Interviewer: A tyrosine stands out on a helix of our target, a MerR-family DNA-binding transcriptional regulator from Actinomycetes, amid hydrophobic side chains and glutamates.

The target sequence is: MQMLIGELAEYVGTSPRSLRHYEQQGLLSPERGANGYRVYDETDVIRAVNVKELFDAGLTSADVRQYLVAGCLDQPLMAAPRCSAELETVRQRLASVDELIGRLERTRERLVERSRGLEDELDVG

The starting minibinder, of 66 residues, is: RNYSRRMYFAYLYWSNAKIIKELVKKGKDKEAEKVYKKMMKFFKGAGNTFLARLFRREYKKIMKER

The two are predicted to dock like this:
């Protein structure tokens, strides 16, 4: 199974620009064909599908790199037995997301307080 | 658990191409052709002419290289 960048982008549901970005991040390593075009082999295709799915799930490039280092990207995520590094990576990302939610909640509370203060001032006017 | 429709189609493509390769290695060309025809019907029925063309190309390559 071999694909050019346009075919892989359509297969994965992403853009050629995103595929070049995956390469820049060290997540793909396609070879060059005789005319200089990137050629994605079966390993590249599997990794690209996995990478896209992980980004869609809210993981960062650093999170996906942890999957790569652990060897978790070489078979389709759907087909492979679960990789043990997956749980730790997702837990770390979840903790980061929970922290962001906490910050957003505090911001919302401050805005509510400010809104009530403004309403009180207008009632006295 | 909740995989995108695109990932599901990519998985079906990959897994059935692998099944065809293994059937052809075992000399079971008729069984391989049945799998191929089922997948072509599925991709065409889903309106995915891209995957249908790509799968046909892969099948022809497998059969040429056996």
């Amino acid at each position: 199974m071999q694909m050019l960048i346009g075919e892989l982008a359509e297969y994965v549901g992403t853009s050629p620009r995103s595929l070049r970005h995956y390469e820049q991040q060290g997540l793909l390593s396609p070879e060059r064909g005789a005319n200089g075009y990137r050629v994605y082999d079966e390993t590249d295709v599997i990794r690209a599908v996995n990478v896209k799915e992980l980004f869609d799930a809210g993981l960062t490039s650093a999170d996906v790199r942890q999957y790569l280092v652990a060897g978790c990207l070489d078979q389709p995520l759907m087909a492979a037995p679960r990789c043990s590094a997956e749980l730790e990576t997702v837990r770390q990302r979840l903790a980061s997301v929970d922290e962001l939610i906490g910050r957003l909640e505090r911001t919302r509370e401050r805005l509510v307080e400010r809104s009530r203060g403004l309403e009180d001032e207008l009632d006295v006017g | 658990r909740n995989y995108s429709r695109r990932m599901y189609f990519a998985y079906l493509y990959w897994s059935n191409a692998k099944i065809i390769k293994e059937l052809v290695k075992k000399g079971k060309d008729k069984e391989a052709e049945k799998v191929y025809k089922k997948m072509m019907k599925f991709f065409k029925g889903a309106g995915n002419t891209f995957l249908a063309r790509l799968f046909r190309r892969e099948y022809k390559k497998i059969m040429k290289e056996r």

What kind of evidence do we have?

Designer: Every structure and binding effect here is computed, not measured. Each design is compared with the reference, the best so far, initially the starting sequence.

Interviewer: In binder helix 1, R6 hydrogen-bonds to the target's E10 backbone and lies against its Y11, V12 and G13. Does R6->P give better affinity?

Designer: No, far poorer predicted affinity, with no reliable placement of the binder. The arginine's contacts may be anchoring this reference.

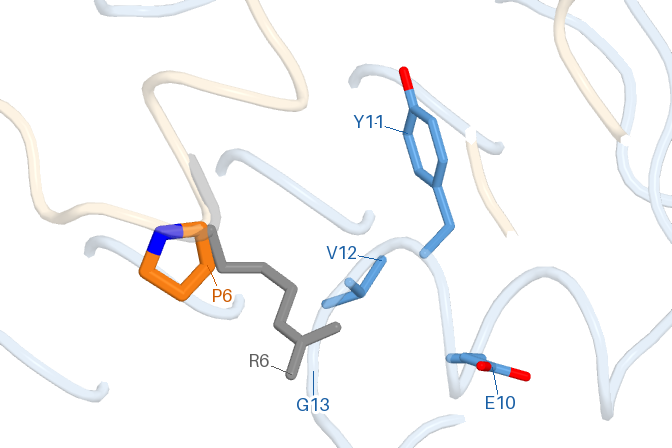
R6->P is overlaid on the reference pose by target E10, Y11, V12 and G13, with the old side chain gray, the new orange and target residues blue. Only one of the repeated predictions is pictured each time, with dashes for its possible hydrogen bonds; the text counts only contacts that most of the models share.

Interviewer: Explain what R6->A, replacing the same arginine, does to binding.

Designer: It greatly impairs modelled binding, leaving the pose uncertain. Alanine suits helices, so proline's backbone constraints are probably not the whole problem.

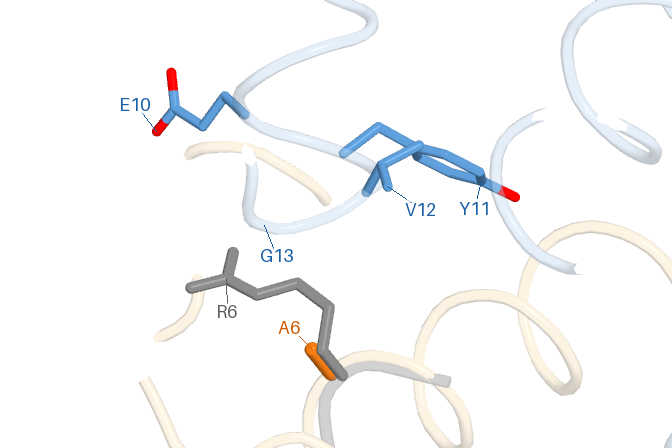
R6->A is overlaid on the reference pose by target E10, Y11, V12 and G13.

Interviewer: What's the verdict on an aromatic ring there, R6->Y?

Designer: Unfavourable, with much weaker predicted binding and no dependable pose. Bulk alone apparently cannot replace arginine.

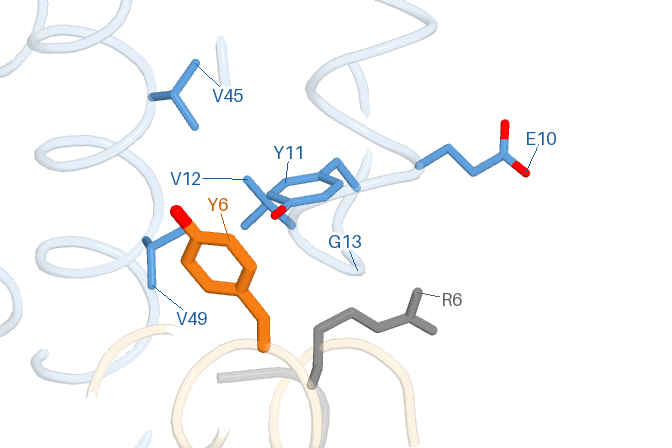
R6->Y appears with target E10, Y11, V12, G13, V45 and V49.

Interviewer: The binder's own Y11, in helix 1, rests on target loop residues P76, M78 and A79. Is Y11->Q expected to enhance or reduce affinity?

Designer: Neither, so the reference stays. Glutamine keeps only P76, and the pose shifts. Binder Y3 trades target M78 and R82 for V49 and N50, while binder S4 loses its hydrogen bond to target E53. Gains may offset losses.

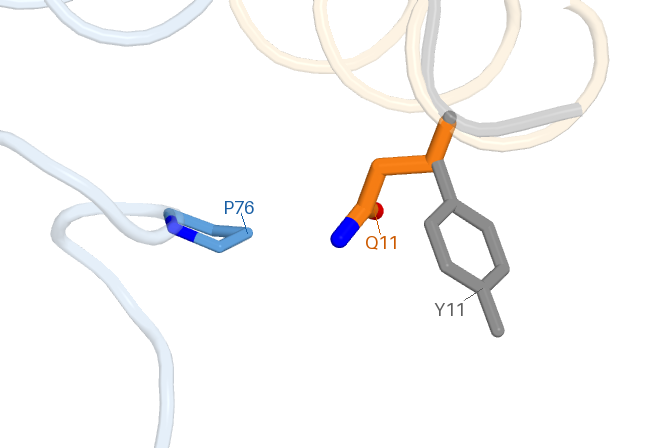
Y11->Q appears by target P76, with the old binder overlaid on the new pose.

Interviewer: Back at binder R6, beside target E10 through G13, does R6->M improve affinity?

Designer: No, computed affinity is far poorer, and no clear pose emerges. Methionine is long and flexible, so the arginine's charged, hydrogen-bonding tip probably matters in this reference.

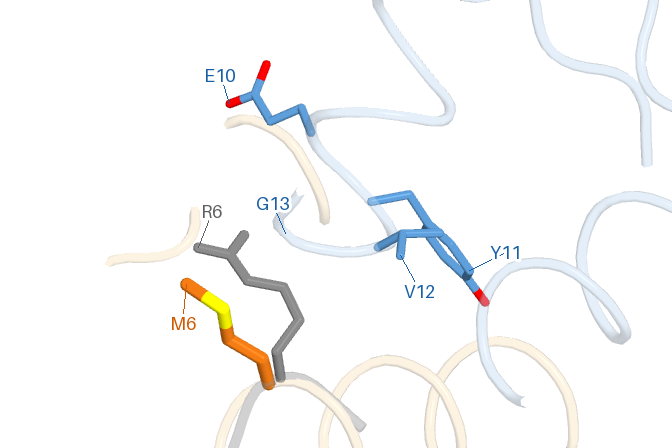
R6->M is overlaid on the reference pose by target E10, Y11, V12 and G13.

Interviewer: Binder Y8, in helix 1, only grazes target M78. What does Y8->V do?

Designer: It severely impairs predicted binding, and the placement becomes unreliable. So slight a contact doesn't explain that loss.

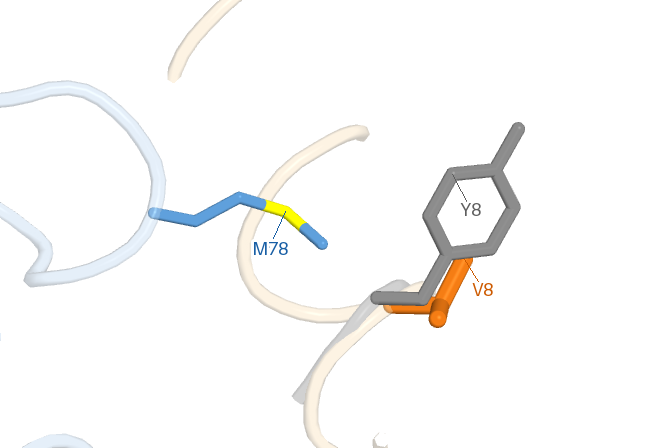
Y8->V is overlaid on the reference pose by target M78.

Interviewer: In binder helix 3, R57 forms a salt bridge with target E7. What's the verdict on R57->E?

Designer: Unfavourable, with far weaker modelled binding and no settled pose. Reversing the charge likely turns attraction into repulsion.

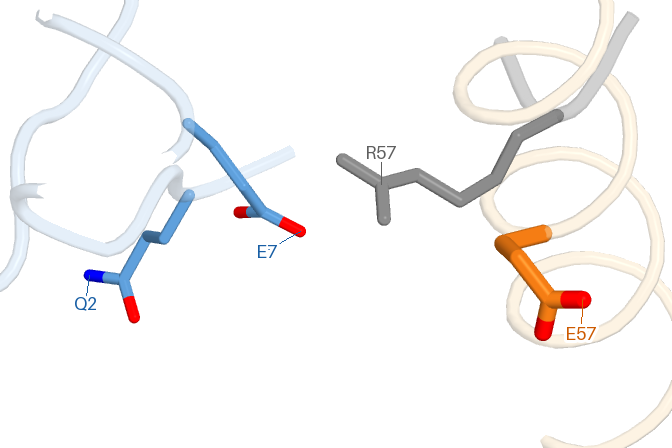
R57->E appears with target Q2 and E7.

Interviewer: Binder R6 meets target E10 through G13, and its neighbour M7 touches target V49, E53, L77 and M78. Is R6->P with M7->Q expected to enhance or reduce affinity?

Designer: It is expected to enhance it, and this becomes the reference. P6 contacts target Y11, V12 and V49, with a backbone hydrogen bond to that tyrosine. Q7 keeps methionine's partners, adds target P76, and hydrogen-bonds to N50 and the L77 backbone. Binder R53 gains a hydrogen bond to the target's Q2 backbone, and binder R57 reaches target M1.

Since proline alone fares badly, glutamine makes the difference alongside it, perhaps by providing another polar anchor. Whether proline itself helps is unknown.

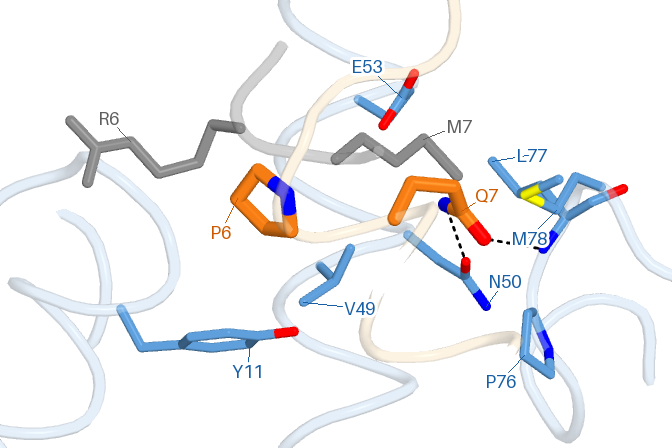
R6->P and M7->Q appear with target Y11, V49, N50, E53, P76, L77 and M78.

Interviewer: Besides that bond to Q2, binder R53 in helix 3 touches target M1 and forms a salt bridge with E7. Does R53->F give better affinity?

Designer: No, predicted affinity drops sharply, without a trustworthy pose. Phenylalanine can supply neither polar interaction, which is the likely cost.

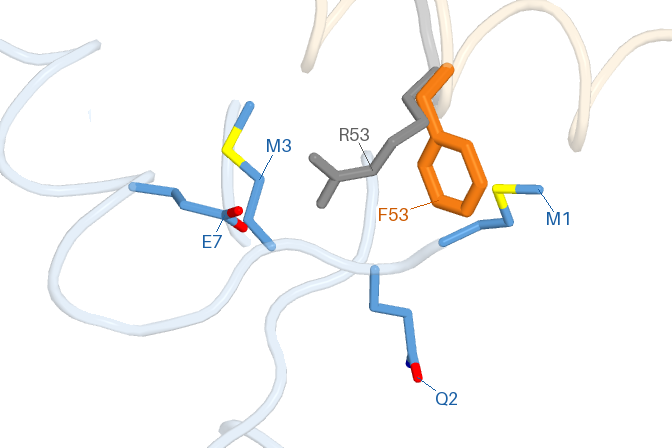
R53->F is overlaid on the reference pose by target M1, Q2, M3 and E7.

Interviewer: Binder Y8 now leans on target M78. Explain what Y8->F does.

Designer: It greatly impairs computed binding and leaves the pose unresolved. Both this and valine lack the hydroxyl, suggesting it matters, though the contacts don't show why.

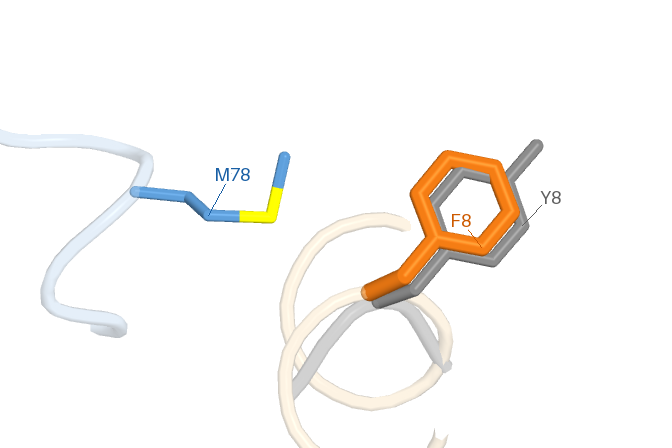
Y8->F appears with target M78.

Interviewer: Binder A10, in helix 1, makes a backbone hydrogen bond to target Y11. What's the verdict on A10->W?

Designer: Unfavourable, with far weaker predicted binding. Tryptophan reaches target E42, V45 and I46, but binder Y13 loses target E42, binder F50 loses target E7, and binder R53 loses its bond to target Q2. The ring may be too large for its neighbours to stay seated.

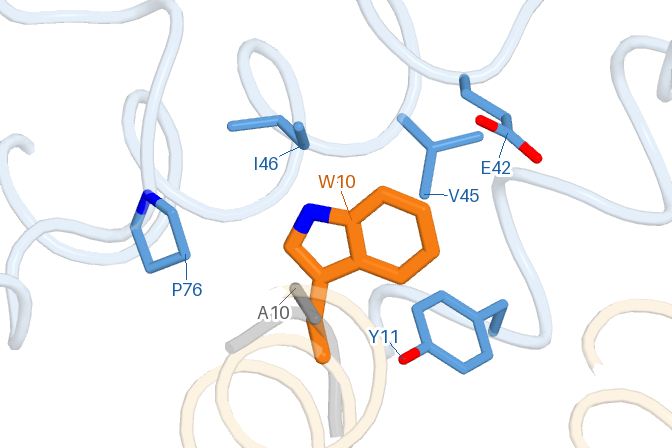
A10->W appears with target Y11, E42, V45, I46 and P76.

Interviewer: At that same alanine, should we expect A10->L to enhance or reduce affinity?

Designer: The prediction is enhancement, and the substitution is kept. Leucine nestles against target I46, V49 and P76. Binder F50 gains target L8 and V45, and binder R57 hydrogen-bonds to the target's M1 backbone. Meanwhile binder P6 loses target V12 and V49, and binder W14 loses target I46. Leucine seems to fill this hydrophobic patch without tryptophan's crowding.

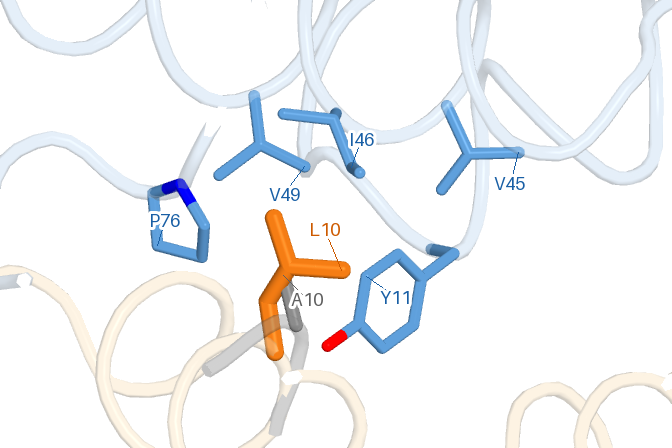
A10->L appears with target Y11, V45, I46, V49 and P76.

Interviewer: Binder L12, in helix 1, has no lasting contact with the target. Does L12->I improve affinity?

Designer: Yes, modelled affinity is better, making this the reference. Isoleucine doesn't engage the target either, but binder L54 and E58 now touch target E42. Altered packing between the binder's helices is a possible cause, though the contacts offer no direct explanation.

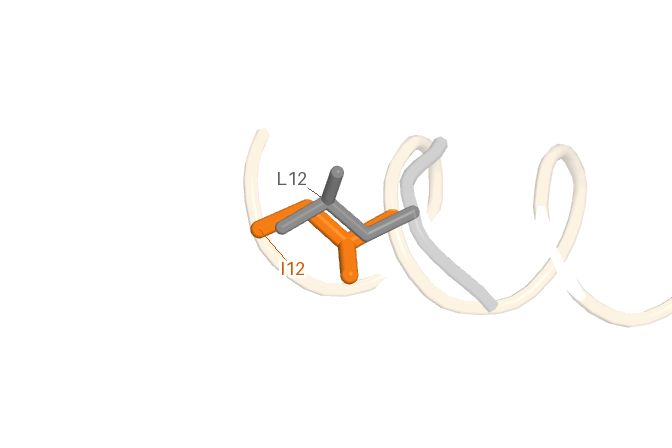
L12->I appears with no target residue close enough to draw.

Interviewer: Binder S15, on the same helix, also lacks a persistent target contact. What does S15->L do?

Designer: It impairs predicted binding. Leucine finds no steady partner. Binder Q7 gains a hydrogen bond to the target's M78 backbone but loses E53, and binder Y3 loses its bond to target R82. The effect is presumably indirect.

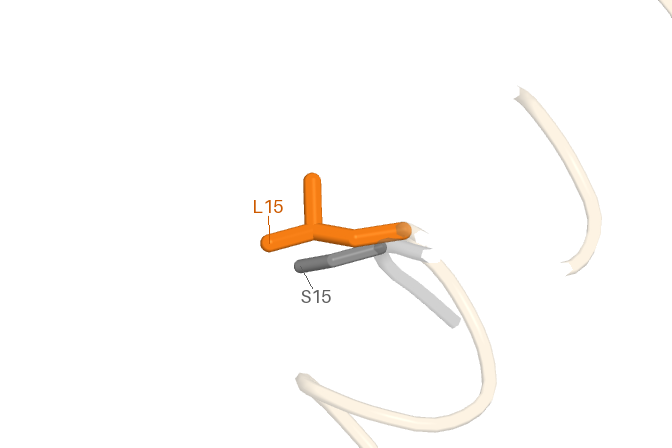
S15->L appears with no target residue in drawing range.

Interviewer: Binder Y11 touches target M78 and A79, while binder E58, in helix 3, sits against the like-charged target E42. What's the verdict on Y11->S with E58->K?

Designer: Neutral. Computed binding is about unchanged, so the reference stays. Serine keeps only M78, and lysine forms a salt bridge with E42. Binder P6 regains target V49, binder Q7 bonds to the target's M78 backbone, and binder W14 trades target A79 for I46. Better charge pairing might offset lost packing, but neither substitution is tested alone.

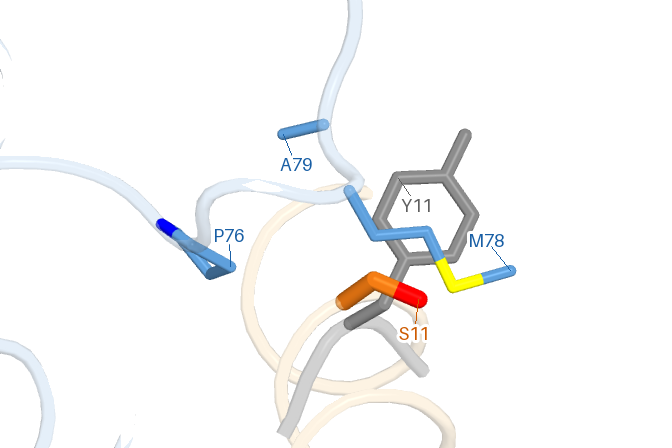
Y11->S appears with target P76, M78 and A79.

Interviewer: Binder loop residue Y3 lies against target L77 and M78 and hydrogen-bonds to R82. Is Y3->L expected to enhance or reduce affinity?

Designer: It is expected to reduce it. Leucine retains only target M78, with which binder Q7 loses contact. Tyrosine's reach and hydroxyl probably both suit this loop.

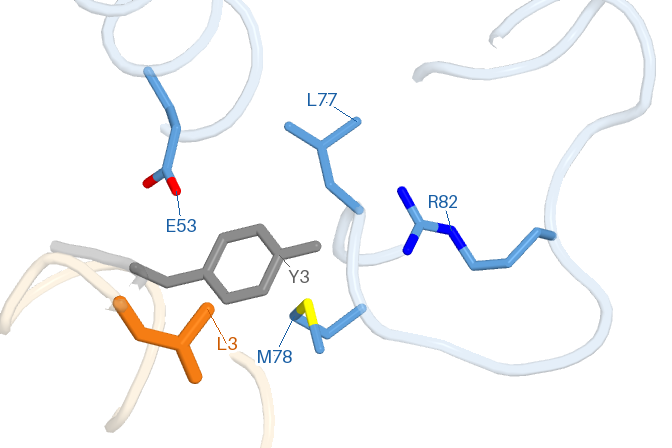
Y3->L appears with target E53, L77, M78 and R82.

Interviewer: Which design is best overall?

Designer: The one carrying R6->P, M7->Q, A10->L and L12->I. It is predicted to bind far better than the start, with a confidently modelled interface.

Its sequence is: RNYSRPQYFLYIYWSNAKIIKELVKKGKDKEAEKVYKKMMKFFKGAGNTFLARLFRREYKKIMKER

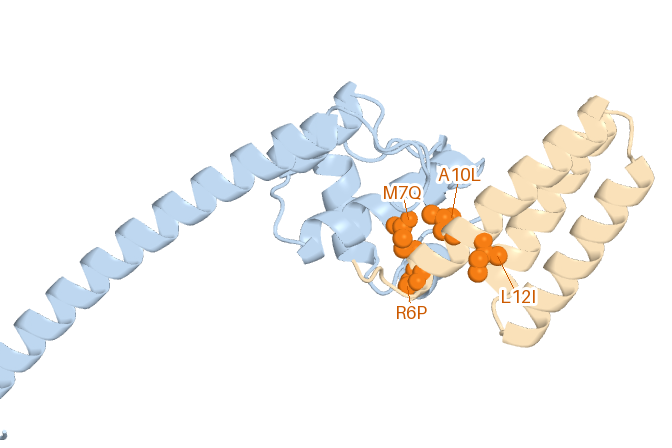
The final complex shows the target in pale blue and the binder in pale orange, with side chains that differ from the start as orange spheres.

Interviewer: What does this target want from a binder?

Designer: On binder helix 1, the predictions favor glutamine at 7, paired with proline at 6, to hydrogen-bond with target N50 and the L77 backbone. They favor a medium hydrophobic side chain at 10 against target I46, V49 and P76, and isoleucine at 12, away from the interface. Tyrosines at binder 3 and 8 meet the target loop around M78, while binder 11 seems more tolerant.

On helix 3, they favor arginines at 53 and 57 near target E7 and M1. Binder F50 and L51 cover the target's Y11, though no substitution tests them.

They disfavor tryptophan at binder 10, leucine at 3 or 15, phenylalanine or valine at 8, phenylalanine at 53, a negative charge at 57, and removing R6 without glutamine at 7.